Mutations in a minibinder against a BrnT family toxin

The target is a bacterial BrnT family toxin, possibly a single domain of it, with this sequence: MFEFDPNKSASNLEKHGIDFITAQQLWQDDYRLAVPAKTQGEERFALIAKLNQKVWTAVYTERGGNIRIISVRRAREKEEQLYEHYGI

The starting design is a 66-residue minibinder: SREREEKIAAVIEFALSLVKENPEAQEALRERLKEYLGGGEFSDEAPRELLEIAFQYYIEYVAPDQ

Modelled complex:
């Protein structure tokens, strides 16, 4: 189950070309790469996954079995290379 | 297998390249990779596990404000 701030989803669509409803499909990519992202004071995760032949990088948290999407952007070159190495 | 060993070597080289411009990250990643590799035996998941380690260090040191 997914959660998100609707205002952040709308802002993300405007800035990065994807909203958090569409971004939920990234978790259907069997070749997705997700890792803990250490931050001071809170546990976050980073995800690299493919959707519609584009590679994206998302930041999210997990709470009570839910995924809370924080931000989504196009993957940077090195992140895309990570994804390609990870899936092969 | 031979294929796994070759992929592991390529993944290690790539992982270090992700953080090559950050000396603190390079040192930390080298230590973490030595710890992982010091376990002796490598499963079929080793290349993917090494890439997960690399991504974690990249995010922490190179692109922390995602």
């Amino acid at each position: 189950m997914f959660e998100f701030d609707p205002n952040k989803s709308a802002s993300n669509l405007e800035k990065h070309g994807i909203d958090f409803i569409t971004a939920q499909q990234l978790w259907q990519d069997d070749y997705r790469l997700a890792v803990p992202a250490k931050t001071q004071g809170e546990e976050r995760f980073a995800l690299i996954a493919k959707l519609n032949q584009k590679v994206w990088t998302a930041v999210y948290t997990e709470r009570g079995g839910n995924i809370r999407i924080i931000s989504v952007r196009r993957a940077r070159e090195k992140e895309e290379q990570l994804y390609e190495h990870y899936g092969i | 297998s031979r294929e796994r060993e070759e992929k592991i070597a390529a993944v290690i080289e790539f992982a270090l390249s992700l953080v090559k411009e950050n000396p603190e990250a390079q040192e930390a990643l080298r230590e973490r990779l030595k710890e992982y590799l010091g376990g002796g035996e490598f499963s079929d998941e080793a290349p993917r596990e090494l890439l997960e380690i690399a991504f974690q260090y990249y995010i922490e040191y190179v692109a922390p404000d995602q």

All structures and effects here are computed rather than measured, with each effect drawn from comparing how a structure prediction model rates the interfaces.

The mutant E52M, in helix 3 of the binder, is predicted to bind far more weakly than the starting design. Glu52 lies against the target's Leu33, Val35 and Tyr86 and forms a hydrogen bond with Tyr86. Methionine keeps only the Val35 contact, and the binder's Arg48 also loses its hydrogen bond to the Tyr86 backbone. Despite the hydrophobic neighbours, a polar group that reaches the tyrosine seems to matter here. The starting design remains the best design so far.

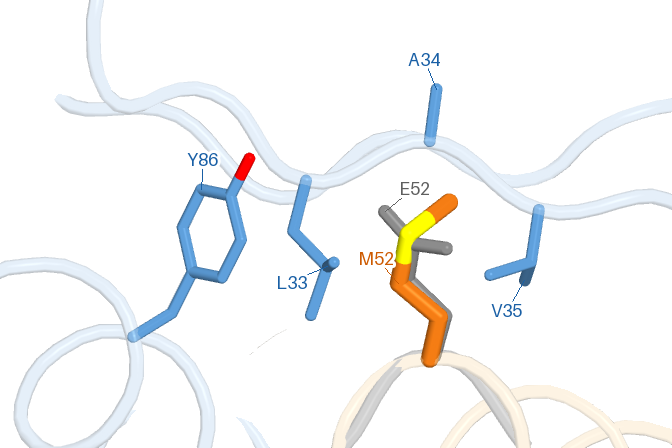
E52M, with the old side chain in gray, the new one in orange and target residues Leu33, Val35 and Tyr86 in blue. Throughout, dashed lines are the polar contacts of just the one model drawn; a bond that most other predictions lack is treated as absent in the text.

With F14N, in helix 1, predicted binding is greatly reduced. Phe14 rests on Gln81, Leu82 and His85 of a target helix, whereas asparagine reaches only His85, to which it hydrogen bonds. The binder makes new contacts with the target's Arg32, Leu33 and Ile88, but its Arg48 and Glu52 lose their hydrogen bonds to Tyr86. A small amide probably cannot replace the broad nonpolar face of the ring, and Phe14 stays.

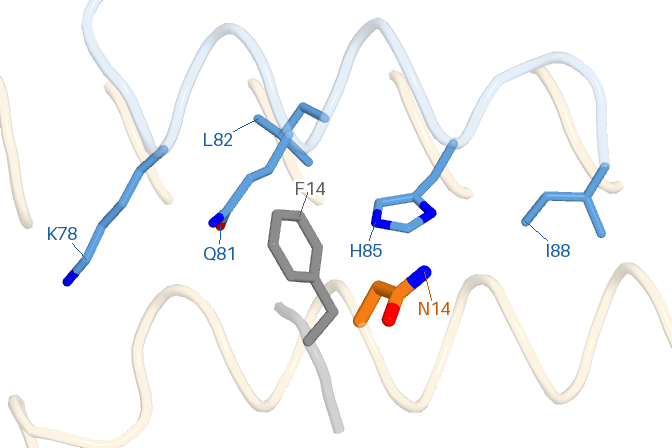
F14N beside target residues Gln81, Leu82 and His85.

F55W, in helix 3, is predicted to be deleterious and is not kept. Phe55 sits in a hydrophobic patch formed by the target's strand residues Leu33, Val35, Ala46 and Ile48 together with the helical Leu82. Tryptophan retains Val35 and Leu82, meets Glu79 and hydrogen bonds to the Pro36 backbone, but it leaves the rest of the patch, and the binder shifts on the target. The larger ring apparently fits too poorly for the new contacts to compensate.

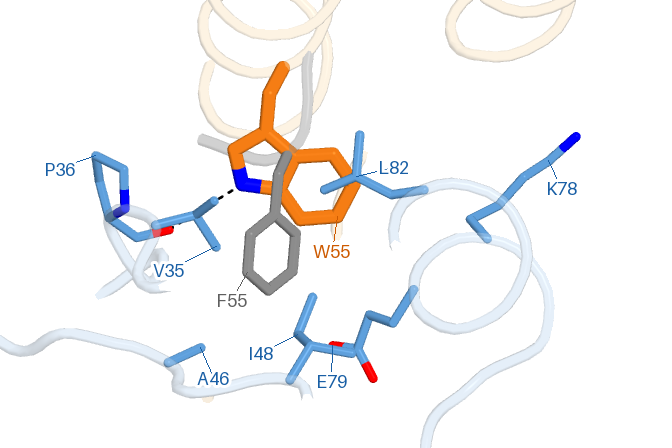
F55W among target residues Val35, Pro36, Ala46, Ile48, Glu79 and Leu82.

K7Y, in helix 1, is predicted to bind much more weakly than the best design so far. Lys7 donates a hydrogen bond to the backbone of the target's C-terminal Ile88, while tyrosine bonds to the His85 backbone instead. The binder's Arg48 switches from the backbone of the target's Tyr86 to that of Arg32, and the bond from the binder's Glu52 to Tyr86 disappears. Losing the Ile88 bond may contribute, along with this rearrangement. The mutation is dropped.

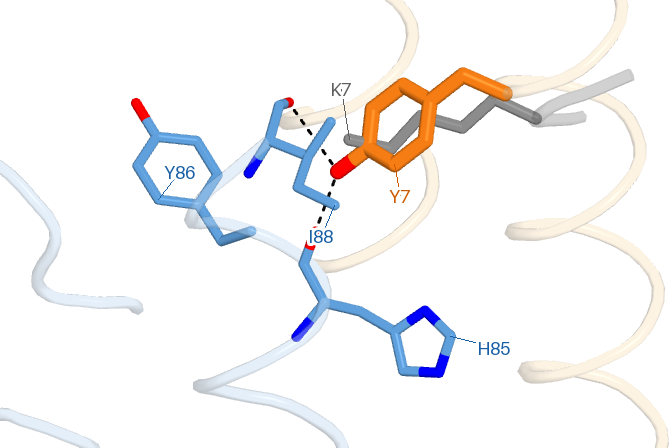
K7Y with target residues His85, Tyr86 and Ile88.

Predicted binding is also sharply reduced by K7F. Phenylalanine touches the target's Ile88 but cannot hydrogen bond to its backbone, and the binder's Gln56 loses contact with the target's Val35. Together, the two aromatic mutants suggest that a flexible, positively charged side chain suits the end of the target chain better than a ring does. Lys7 is retained.

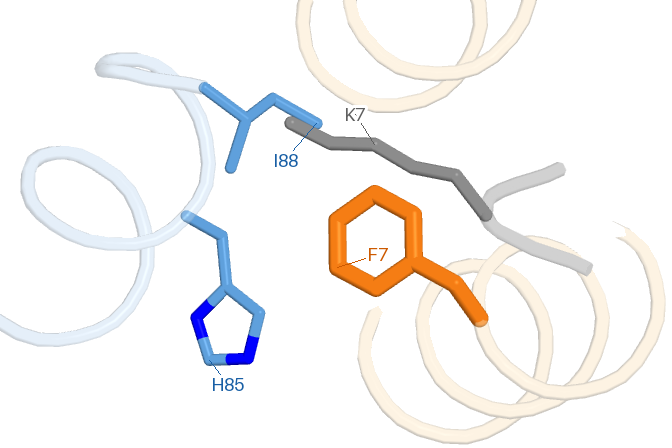
K7F next to target residues His85 and Ile88.

A54G, in helix 3, is predicted to be strongly deleterious. Ala54 has no consistent contact with the target, and the mutant cannot be placed on the target with confidence, so contacts do not explain the result. Glycine generally destabilizes helices and might loosen this one, which carries much of the interface. Alanine stays.

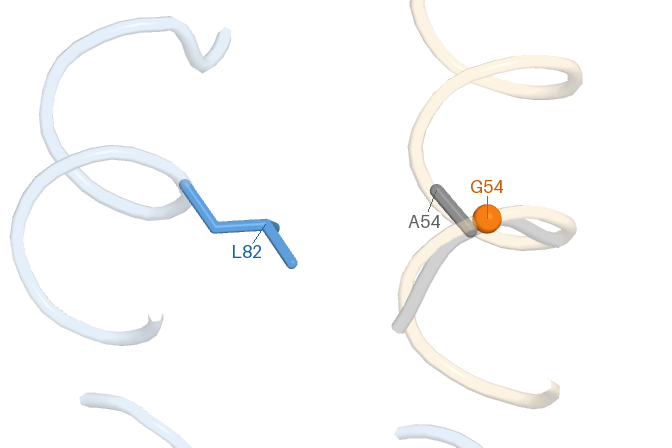
A54G near the target's Leu82.

The helix 1 mutant L18K is predicted to bind far more weakly and is set aside. Leu18 lies against the target's Lys78 and Leu82. No reliable arrangement of the complex emerges with lysine, so its contacts are unknown. One plausible reading is that it gives up a compact hydrophobic contact while bringing a positive charge close to Lys78.

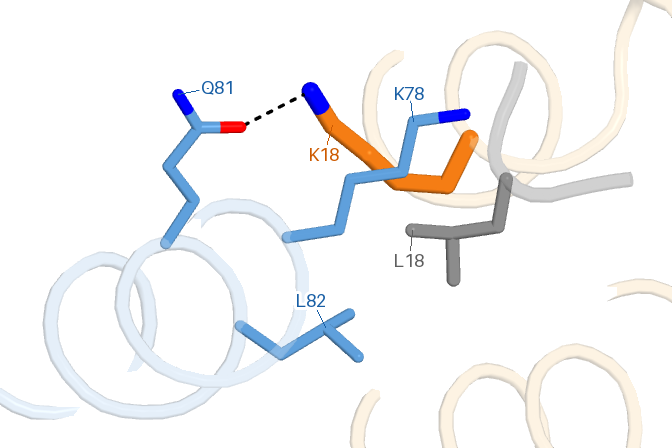
L18K with target residues Lys78, Gln81 and Leu82.

L18Y likewise leaves predicted binding greatly reduced. The binder's placement is again uncertain, and nothing shows whether tyrosine can reproduce leucine's contacts with the target's Lys78 and Leu82. Since a charged chain and a bulky aromatic both fare badly, the site appears to prefer a medium-sized aliphatic residue. Leu18 is kept.

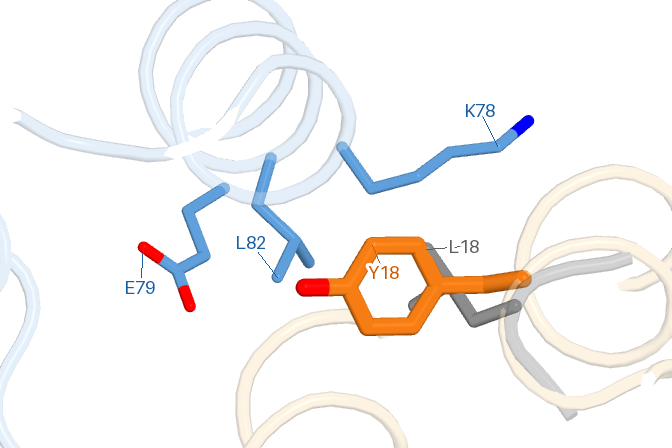
L18Y laid onto the earlier design's pose, beside target residues Lys78, Glu79 and Leu82.

E60N, late in helix 3, is predicted to bind more weakly. Glu60 only grazes Lys38 in a target loop, while asparagine contacts Ala37 and Lys38 and hydrogen bonds to the Lys38 backbone. Elsewhere, the binder's Arg48 loses its bond to the target's Tyr86 backbone, and its Glu52 parts from the target's Val35. These losses, perhaps with the removal of a negative charge near Lys38, seem to outweigh the local gain, and Glu60 remains.

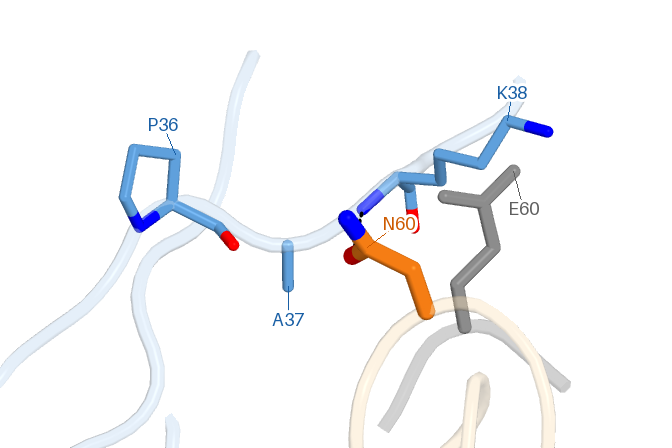
E60N alongside target residues Pro36, Ala37 and Lys38.

For Y58L, in helix 3, predicted binding is reduced. Tyr58 both touches and hydrogen bonds to the target's Glu79. Leucine spreads its contacts over Lys78, Glu79 and Leu82 but has no hydroxyl to make that bond. The binder also picks up contacts with the target's Leu47 and Arg76, while its Arg48 and Glu52 lose their hydrogen bonds to Tyr86. The added packing appears to be a poor trade for these polar links, and the mutation is not carried forward.

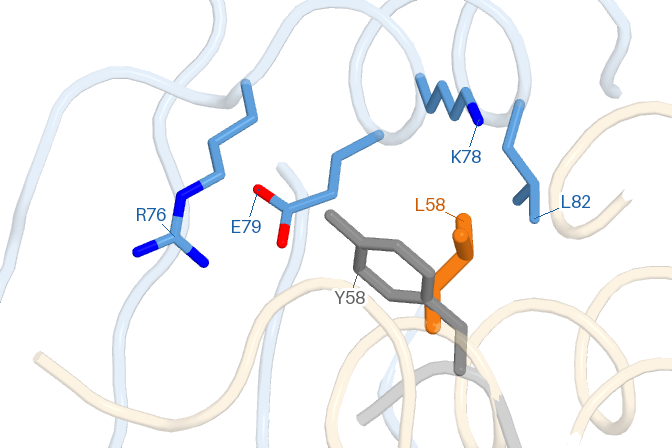
Y58L with target residues Arg76, Lys78, Glu79 and Leu82.

E52N is predicted to be highly deleterious. Like methionine at this position, asparagine touches only the target's Val35, giving up Leu33 and both the contact and the hydrogen bond with Tyr86. Polarity alone therefore seems insufficient, and the site probably needs the combination of length and hydrogen-bonding ability that glutamate offers. Glu52 stays.

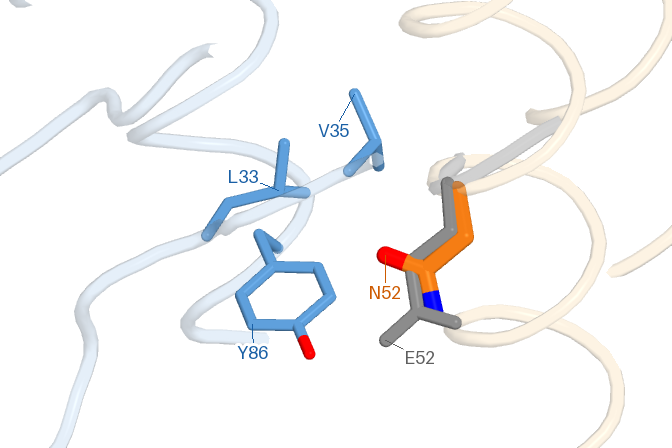
E52N facing target residues Leu33, Val35 and Tyr86.

The A54M mutant is predicted to bind much more weakly and is discarded. Unlike alanine, methionine reaches the target's Leu82, and the binder's Val11 and Pro47 now meet the target's Ile88. However, the binder's Phe14 separates from His85 of the target, and its Arg48 leaves the target's Tyr86 altogether for the Arg32 backbone. The extra bulk may push neighbouring residues out of place. With glycine also disfavored, position 54 seems to need a small residue that supports a helix.

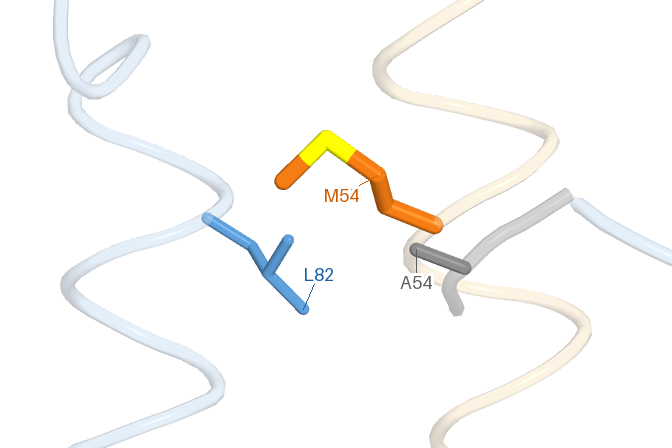
A54M beside the target's Leu82.

R48Q, early in helix 3, reduces predicted binding. Glutamine still leans on the target's Tyr86 but lacks arginine's hydrogen bond to its backbone, and no other contacts change. The longer reach or the positive charge of arginine is probably useful near the target's C terminus. The starting design is still the best design so far.

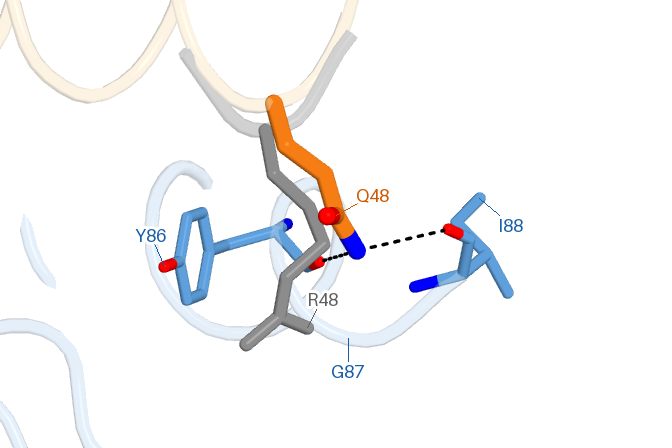
R48Q near target residues Tyr86, Gly87 and Ile88.

With F14W, the binder is predicted to bind far more weakly. Phe14 covers the target's Gln81, Leu82 and His85, but the tryptophan mutant yields no trustworthy complex with which to compare those contacts. Both the smaller asparagine and the larger tryptophan do poorly, which suggests that phenylalanine matches the size and character of this surface. The mutation is not kept.

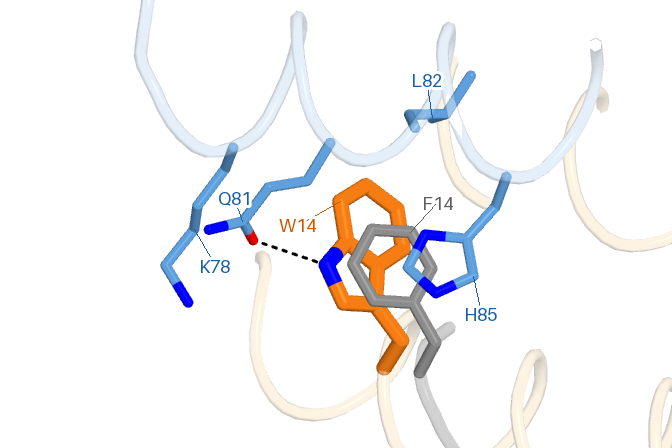
F14W with target residues Lys78, Gln81, Leu82 and His85.

L51I, in helix 3, is predicted to bind far more tightly. Leu51 contacts the target's Leu82, His85 and Tyr86. Isoleucine keeps all of these and adds Leu33, which the binder's Glu52 no longer touches. The binder's Tyr58 also gains contacts with the target's Lys78 and Leu82. The two side chains have the same size and differ in where they branch, so the gain probably comes from shape, with isoleucine bridging the target's helix and strand without added bulk. This mutant becomes the best design so far.

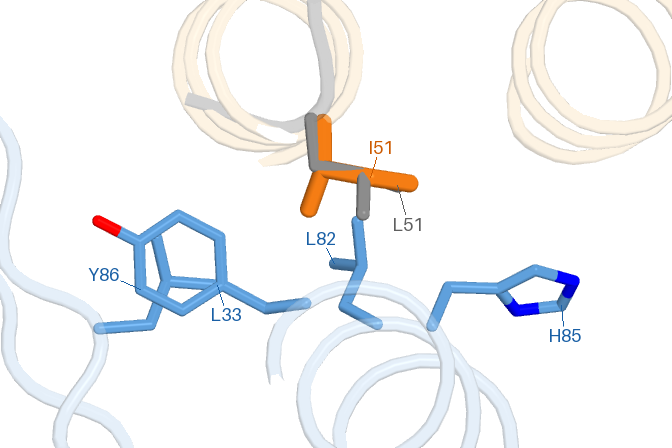
L51I among target residues Leu33, Leu82, His85 and Tyr86.

When D65I is added to the L51I design, predicted binding is improved. Asp65, in the binder's C-terminal loop, makes no lasting contact with the target. Isoleucine settles against the target's strand residues Ala37 and Val59, and the backbone of the binder's Gln66 gains a hydrogen bond to the target's Arg44. A hydrophobic side chain likely anchors the tail on this small nonpolar patch, where a carboxylate has little to gain. The mutation is carried forward.

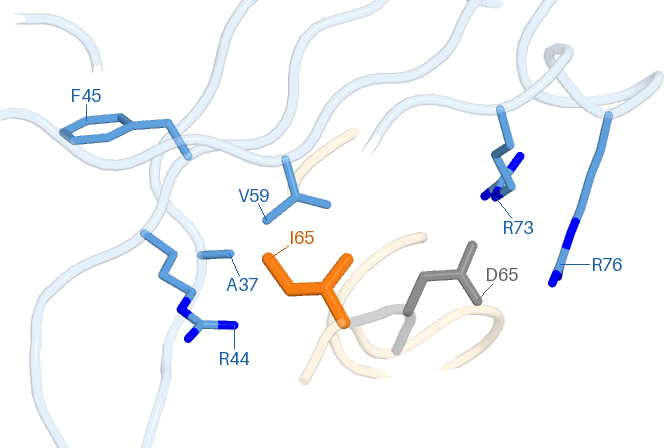
D65I with target residues Ala37, Arg44 and Val59.

The best design overall carries L51I and D65I. Its interface is modelled with confidence, and it is predicted to bind far more tightly than the starting design. Its sequence is: SREREEKIAAVIEFALSLVKENPEAQEALRERLKEYLGGGEFSDEAPRELIEIAFQYYIEYVAPIQ

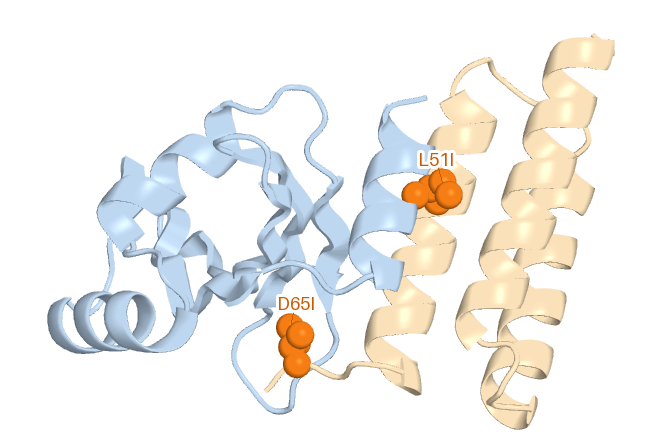
The whole final complex, with the target in pale blue, the binder in pale orange and the side chains changed by L51I and D65I as orange spheres.

The predictions favor a binder that covers the hydrophobic surface between the target's strands (Leu33, Val35, Ala46 and Ile48) and its helix (Leu82, His85 and Tyr86) with closely fitted side chains. On the binder, Ile51 and Phe55 span those two elements, while Phe14 and Leu18 cover the target helix. Alanine is preferred at position 54, and isoleucine at position 65 extends the interface to the target's Ala37 and Val59.

Around that core, the predictions favor polar residues long enough to reach their partners. In the final design, the binder's Glu52 and Tyr58 hydrogen bond to the target's Tyr86 and Glu79 respectively, and its Glu60 forms a salt bridge with the target's Lys38. The binder's Lys7 and Arg48 are preferred over the replacements tried. In the final model, however, they simply rest against the target's Ile88 and Tyr86, so their original hydrogen bonds to the target backbone may not be essential.

The predictions disfavor enlarging the binder's Phe14 or Phe55 to tryptophan, putting asparagine at 14, lysine or tyrosine at 18, a ring at 7, or glycine or methionine at 54. They also argue against gaining a local contact at the cost of the hydrogen bond between the binder's Glu52 and the target's Tyr86. What they favor is refining the shape of a core residue at constant size and giving an unengaged loop position a hydrophobic contact.